# Tuning a two-helix minibinder against a bacterial SRPBCC protein

The target was a bacterial SRPBCC domain-containing protein, possibly a single domain of it.

Target sequence: MTDNALPVVSLNRMEVQAEYTIAAPPDRVWRALTEETQAWWGAPYKCCDDTVEISLELRGGGAMLEKGADGTHVVWGIISGFTPGSYLELEGSCGMAWPSFGNWSYMLSDNGNGGTILKFRHSALGLFKPEQQQNYGRGWDDLLGERLRNWCENGTRLGLGHEPEWARQQA

The site lay mostly across β-strands. The target's Leu11, Trp98, Pro99, Phe101 and Leu125 formed a nonpolar patch, beside a more polar surface bearing Arg13, Glu15, Glu89, Glu91 and Arg121. A 74-residue minibinder laid two helices over both.

Starting binder: GDFMERLEKIKEMLWDAAEAVLKLYIAVDAEREGVSDEDERYEELKELARELRELLRNLMRAIRDVNKIEWELG

Co-folded model of the target and the binder:
């Protein structure tokens, strides 16, 4: 085995399964997910140093795309299917380093009181350290459970251009 | 229920297959990088790597499909 062999302690699978309650109707959450991505998606969940756009083209084969100020394009994933207002699935790296193969899905349903139940899954195959699986779950809780929720409920923008306090302290 | 348990066992088998194929893909791709791009073997390894990537994508799609069925049953 060469020096470039996989680390002995590497994990190859990552799974996140989560559910979030958002105090906004499903059509509001759908618009945020599909038309307003950069209002709630931002640092540190990005690949470019100087990101100027995070967007999603809502069509079969449309990209979730990140653009850097230098013209770099990063395809996070391709839409593999959706049902307007209720279901969106993507496949791709989701910003993970190569090699990575995965998919993530959002499912929205009415919670009966004017709000939304968002079910979420992300399955990925790659080269992961044990702590990365926990970190991905925390990242999705932050992105969906806090940032998306706050955008939908309050209009608070915690996406592109926002730097969380803990990230500044580490810099 | 019982169907949910059987689906979880199926999903685990799919994950095991996906991890095994990933390890093979990485080995093939590493060998390709060690061969001159003028060598006939380079193109053979490149094509094999492409086929393994497609197999990996299909296995991950199968796992996604099991997850969707679980949402219907849960």

All structures and binding effects here were computed, not measured in a laboratory. Each trial mutated the running best binder and was compared with it.

## Helix 2 and the binder's N-terminus

Trial 1 made N67M in helix 2, where Asn67 had hydrogen-bonded to the target's Arg121 and Ser123. The variant was predicted to bind better and became the running best. Met67 gave up those bonds and packed against the target's Glu15, Gln17 and Arg121. Long polar side chains have hydrocarbon stems, and covering these probably repaid the lost bonds.

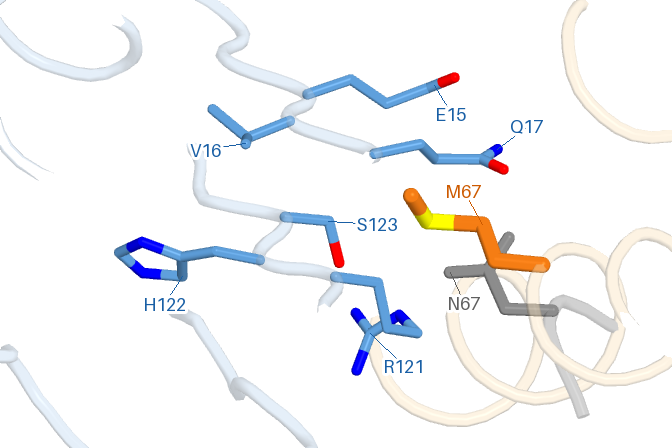
N67M near the target's Glu15, Gln17 and Arg121, with the old side chain gray, the new one orange and target residues blue. In every panel, a dashed line is a polar contact in that particular model; the text goes by what most predictions agree on, which may be fewer bonds.

Trial 2 paired L56E with I63M. Leu56 had rested on the target's Phe101, while Ile63 only grazed its Ser123. Predicted affinity fell. Both replacements kept those partners, but the binder's Met60 lost the target's Leu125. A carboxylate is costly to shield from water and may have suited the aromatic ring poorly, though either mutation could have been responsible.

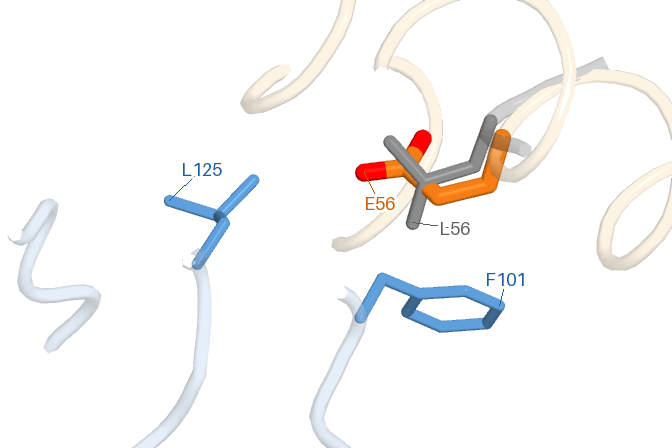
L56E beside the target's Phe101 and Leu125.

Trial 3 tested G1S at the binder's N-terminus, where Gly1 had no stable contact with the target. Predicted affinity was essentially unchanged, and the mutation was not kept. Ser1 found no partner either.

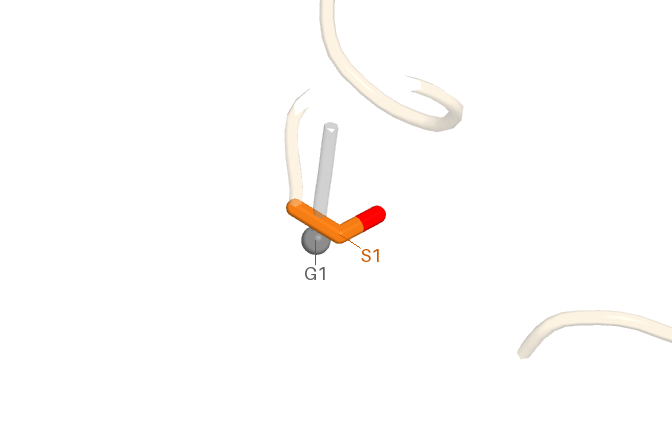
G1S, with no target residue near enough to draw.

## The charged partners of both helices

Trial 4 combined E19D, R53H and R61Q. Glu19 had formed a salt bridge with the target's Arg13 and packed on its Leu11 and Leu125. Arg53 had lain against the target's Phe101, and Arg61 had paired with its Glu91. This design was predicted to bind worse. The shorter Asp19 scarcely reached its neighbors, His53 stayed on the ring, and Gln61 offered only a hydrogen bond. Losing both salt bridges was a plausible cause.

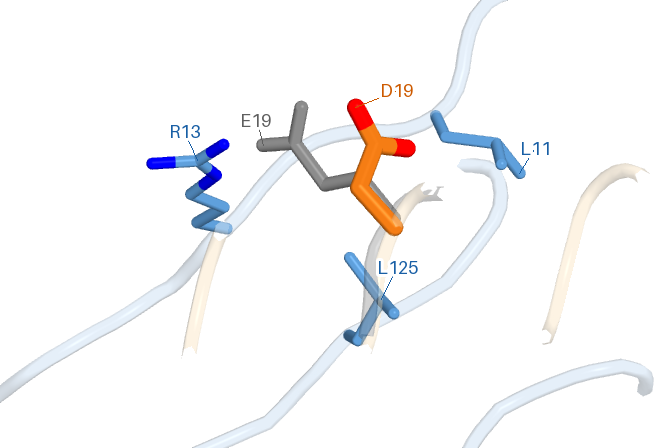
E19D among the target's Leu11, Arg13 and Leu125.

Trial 5 brought together D16N, A18T and M67Q. Asp16 had paired with the target's Arg13, Ala18 had brushed its Leu125, and Met67 had covered its Glu15, Gln17 and Arg121. Predicted affinity fell sharply. Thr18 gained packing on Leu125, but Asn16 reduced a salt bridge to a hydrogen bond. Gln67 bonded to the target's Arg121 and Ser123, as the original asparagine had. Surrendering methionine's broader packing probably contributed, along with the lost charge.

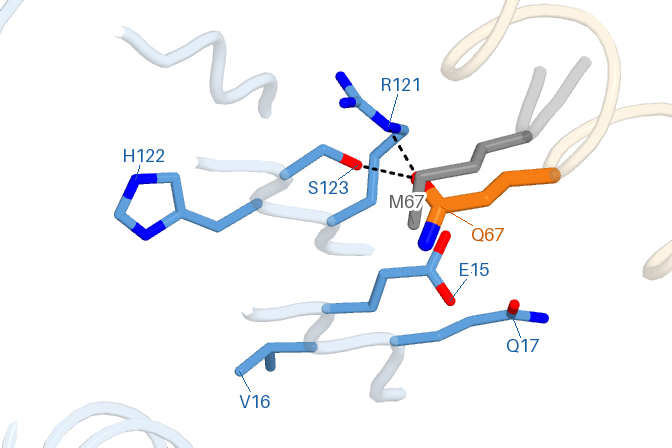
M67Q near the target's Glu15, Gln17, Arg121 and Ser123.

In trial 6 the mutations were E19R, R64E and E70Q. Glu19 had bridged to the target's Arg13, Arg64 to its Glu89, and Glu70 had hydrogen-bonded to its Gln17. The variant was predicted to bind far worse. The binder shifted, with Arg19 turning to the target's Leu11, Glu64 resting on its Ser123 and Gln70 losing steady contact. Both original salt bridges vanished, as did that of the binder's Asp16, suggesting that the charge reversals had upset the helices' alignment.

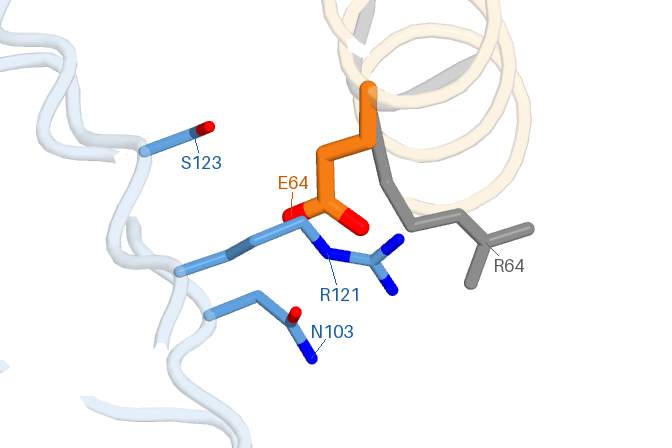
R64E near the target's Asn103, Arg121 and Ser123, with the old binder laid onto the new pose.

## Around the target's Phe101 and Leu125

Trial 7 introduced A18L, L56A and R57E. Ala18 had sat at the edge of the target's Leu125, Leu56 on its Phe101, and Arg57 in a salt bridge with its Glu91. A steep fall in predicted affinity followed. No reliable binding arrangement emerged, so new contacts could not be read. Crowding at position 18, lost packing at 56 and repulsion at 57 were all possible causes.

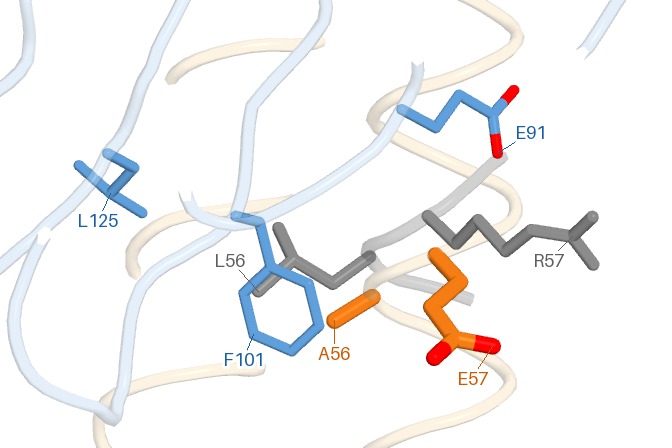
L56A and R57E with the target's Glu91, Phe101 and Leu125.

Trial 8 changed helix 1 with K11F and L22A. Lys11 had paired with the target's Glu15, and Leu22 had nestled among its Leu11, Phe101 and Leu125. The result was predicted to bind much worse. Phe11 still touched Glu15 but could form no salt bridge, while Ala22 reached only Phe101. Both an unpaired charge and an underfilled nonpolar patch may have mattered.

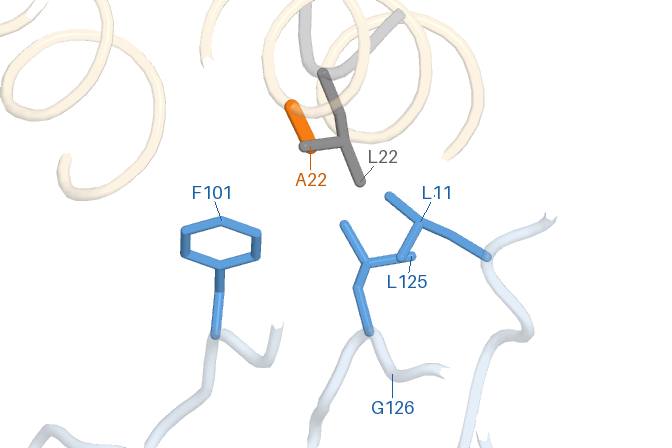
L22A facing the target's Leu11, Phe101 and Leu125.

## The middle of the sheet and its margins

Trial 9 made W15Y, L56I and K68H. Trp15 had spread over the target's Arg13, Met14 and Ser123 through Leu125, and hydrogen-bonded to its Glu15. Leu56 had touched the target's Phe101, and Lys68 had bonded to its Tyr87. Predicted affinity rose, and all three mutations joined the running best. Tyr15 covered less surface but held Arg13 and Glu15, and Ile56 stayed on Phe101. His68 packed on the target's Tyr87 and Arg121 and hydrogen-bonded to its Ser105. That ring may have fitted more snugly than a flexible lysine, but no mutation was tested alone.

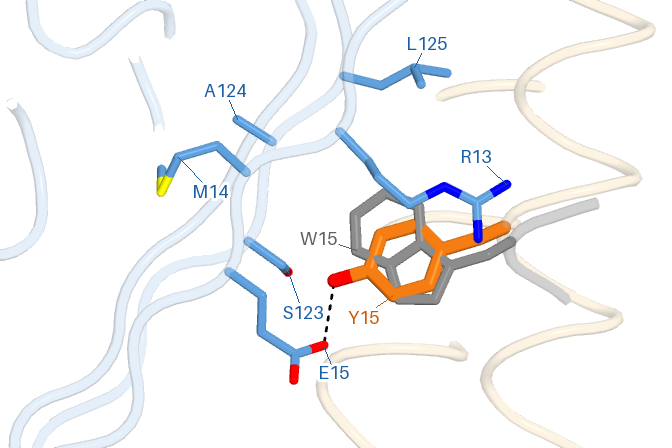
W15Y over the target's Arg13, Glu15 and Ser123 through Leu125.

Trial 10 tried E54D in helix 2, at a glutamate without a lasting target contact. The variant was predicted to bind about as well and was set aside. Asp54 kept the charge and likewise stayed off the interface.

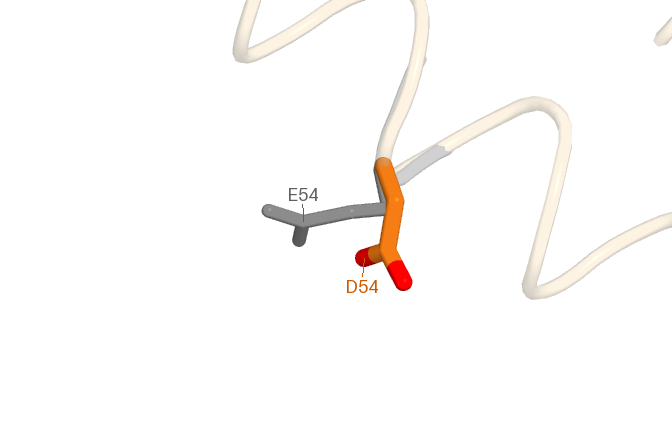
E54D, with no target residue within drawing distance.

Trial 11 made K23R in helix 1, where Lys23 had leaned on the target's Leu11. Predicted affinity held level, leaving the running best in place. Arg23 kept that contact and added a hydrogen bond to the backbone of the target's Val9. Such a peripheral bond may merely have replaced one with water.

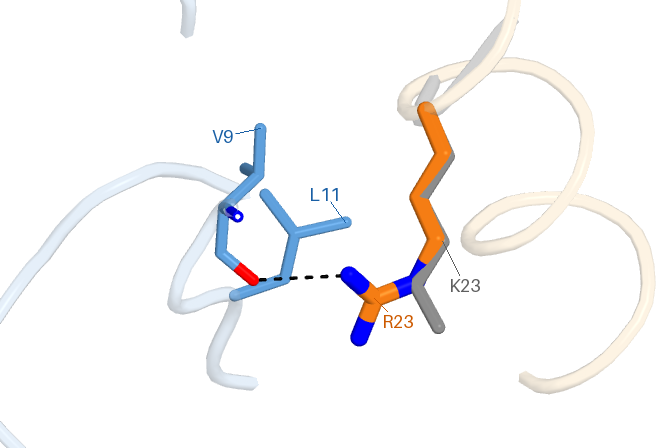
K23R beside the target's Val9 and Leu11.

Trial 12 tested I63L alone, at an isoleucine that just skimmed the target's Ser123. The design was predicted to bind worse. Leu63 touched Ser123 equally lightly, so its target contacts did not explain the loss. Isoleucine's shape may have mattered within the binder, which would also fit the fall seen when methionine was among the mutations.

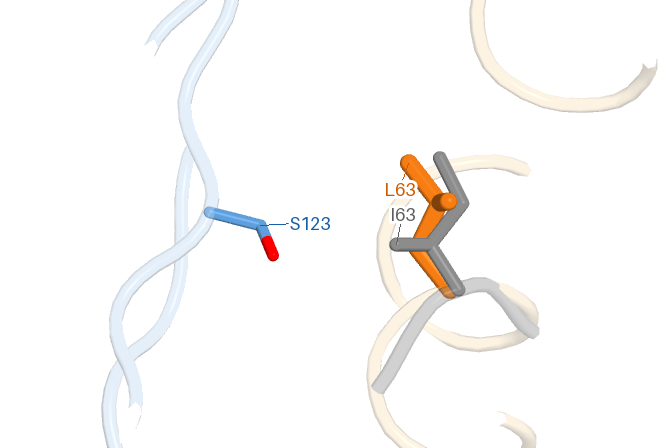
I63L near the target's Ser123.

## The charges facing the target's Glu89 and Arg13

Trial 13 made R64E by itself. Arg64 had formed a salt bridge with the target's Glu89 and packed against its Arg121. Predicted affinity fell a long way. Glu64 gained a salt bridge to Arg121 and a hydrogen bond to the target's Ser105, but it sat near the like-charged Glu89, and the binder's His68 lost its own bond to Ser105. The new bonds apparently could not offset turning an attraction into a repulsion.

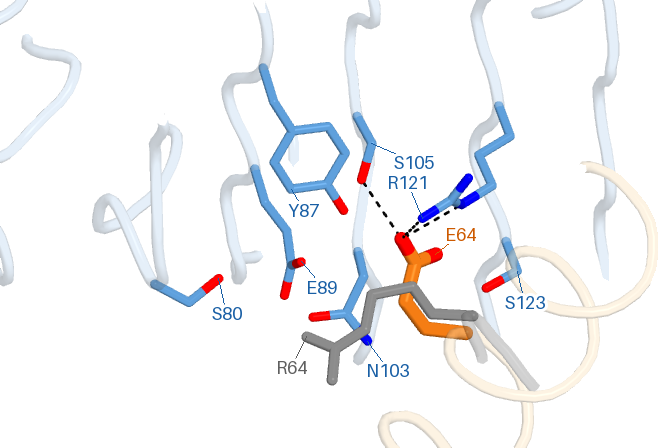
R64E among the target's Glu89, Asn103, Ser105 and Arg121.

Trial 14 combined D16N, E19Q and R64E. Asp16 and Glu19 had both paired with the target's Arg13, and Arg64 with its Glu89. This variant was predicted to bind far worse. Its placement was too uncertain to assign contacts. R64E had been very costly alone, so the price of neutralizing the two acids could not be separated out.

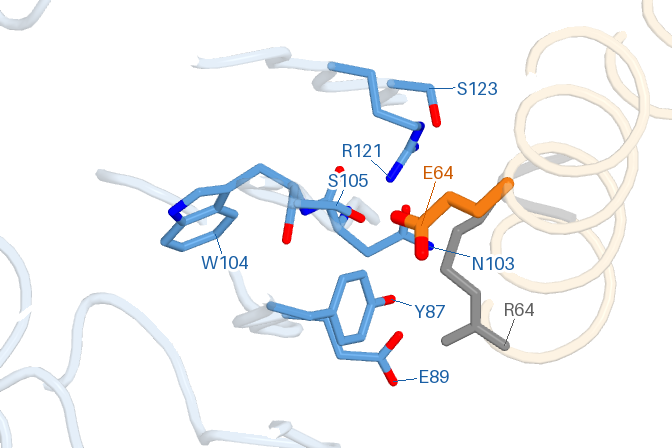
R64E near the target's Glu89 and Arg121, with the variant laid onto the earlier design's pose.

## The two ends of the interface

Trial 15 paired K23Y with I56E. Lys23 had contacted the target's Leu11, and Ile56 its Phe101. Predicted affinity fell. Tyr23 packed on Leu11 and hydrogen-bonded to its backbone, while Glu56 remained against Phe101. This echoed trial 2 and strengthened the suspicion that an acid suited position 56 poorly, without isolating it.

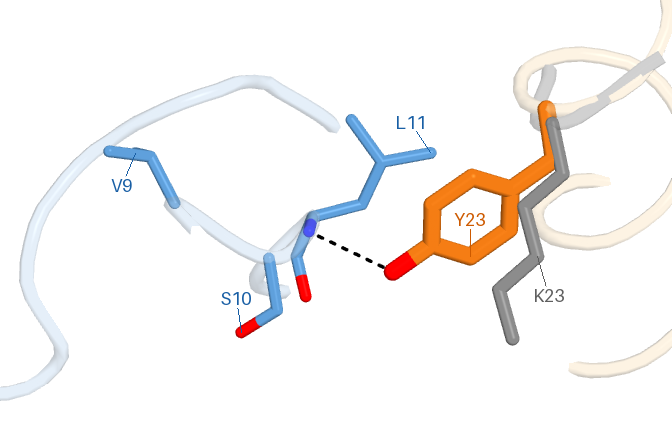
K23Y alongside the target's Val9, Ser10 and Leu11.

Trial 16 made E70D near the end of helix 2, where Glu70 now only brushed the target's Gln17. There was no clear change in predicted affinity, and the mutation was dropped. Asp70 hydrogen-bonded to Gln17, but that bond at the rim apparently added little.

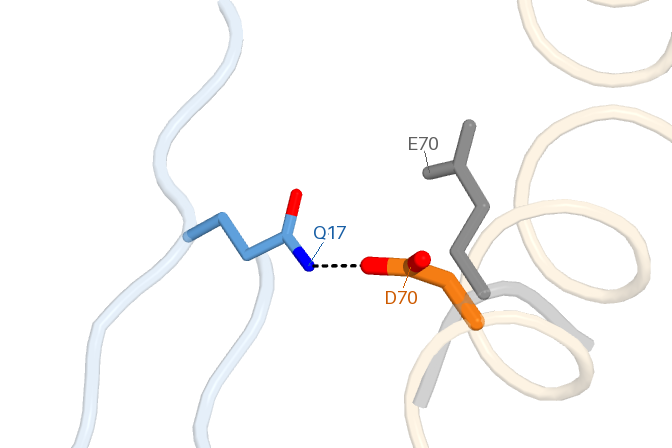
E70D next to the target's Gln17.

Trial 17 joined R53A with I69K. Arg53 had lain against the target's Trp98 and Phe101, whereas Ile69 had no regular target partner. The variant was predicted to bind better and became the running best. Ala53 kept Phe101, and Lys69 stayed off the target. The binder's Tyr25 gained a hydrogen bond to Trp98 and packing on Phe101, and its Tyr15 bonded to the target's Ser123. Trimming the arginine may have made room for Tyr25, although lysine may also have suited position 69 better.

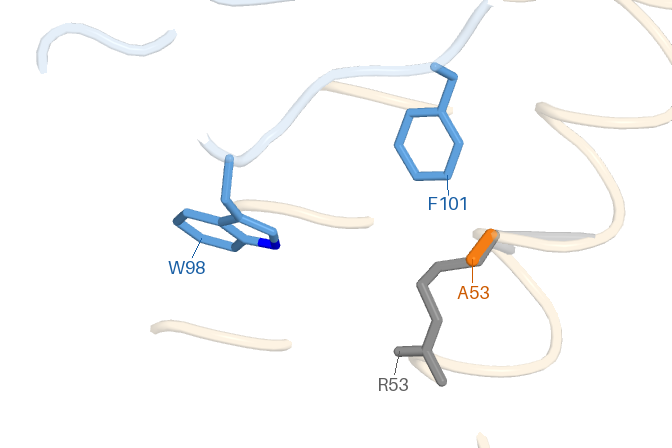
R53A beside the target's Trp98 and Phe101.

Trial 18 combined D2A and R64K. Asp2 had made no steady target contact, while Arg64 now bridged to both Glu89 and Glu91 of the target. Predicted affinity stayed about the same, so neither mutation was kept. Ala2 remained off the interface, and Lys64 lost Glu91 but held Glu89. Set against R64E, this suggested that positive charge mattered more than which residue supplied it.

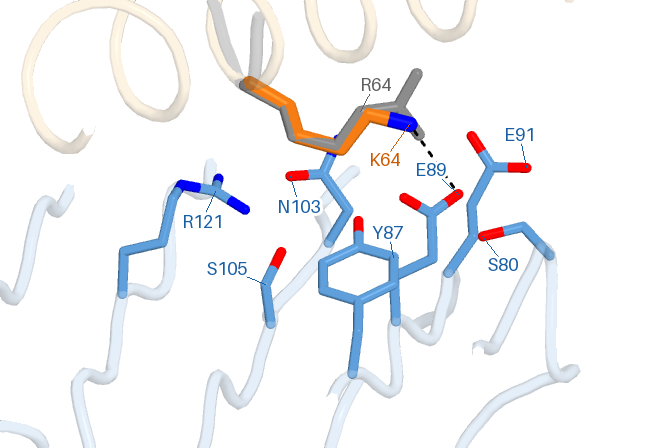
R64K with the target's Glu89, Glu91 and Arg121.

## What the target wanted from a binder

The best design came from trial 17 and carried W15Y, R53A, L56I, N67M, K68H and I69K. It was predicted to bind far better than the starting binder, with a confidently modelled interface.

Final binder: GDFMERLEKIKEMLYDAAEAVLKLYIAVDAEREGVSDEDERYEELKELARELAELIRNLMRAIRDVMHKEWELG

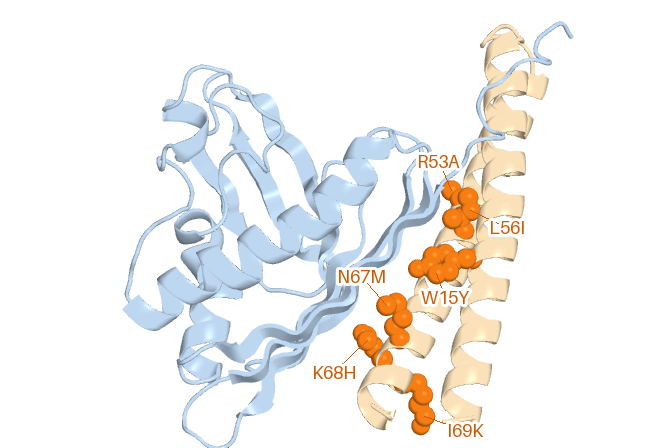
The final complex, with the target pale blue, the binder pale orange and side chains that differ from the start as orange spheres.

The predictions favored matched charges. The clearest case was arginine or lysine at binder position 64, facing the target's Glu89. Combined mutations also supported keeping Asp16 and Glu19 opposite the target's Arg13, Lys11 opposite its Glu15, and Arg61 opposite its Glu91.

They also favored nonpolar cover: methionine at binder position 67 across the target's Glu15, Gln17 and Arg121, and, less directly, Leu22 and leucine or isoleucine at 56 against its Phe101. The binder's Tyr15, Ala53 and His68 arrived in favorable combinations, so their separate value remained uncertain. Its Tyr25, Met60 and Trp71 made broad contacts but were never mutated.

The predictions argued against reversing the charge at 64 or replacing Ile63, and more tentatively against an acid at 56, a small residue at 22 or neutralizing the partners of the target's Arg13. Extra hydrogen bonds at the rim brought no predicted gain.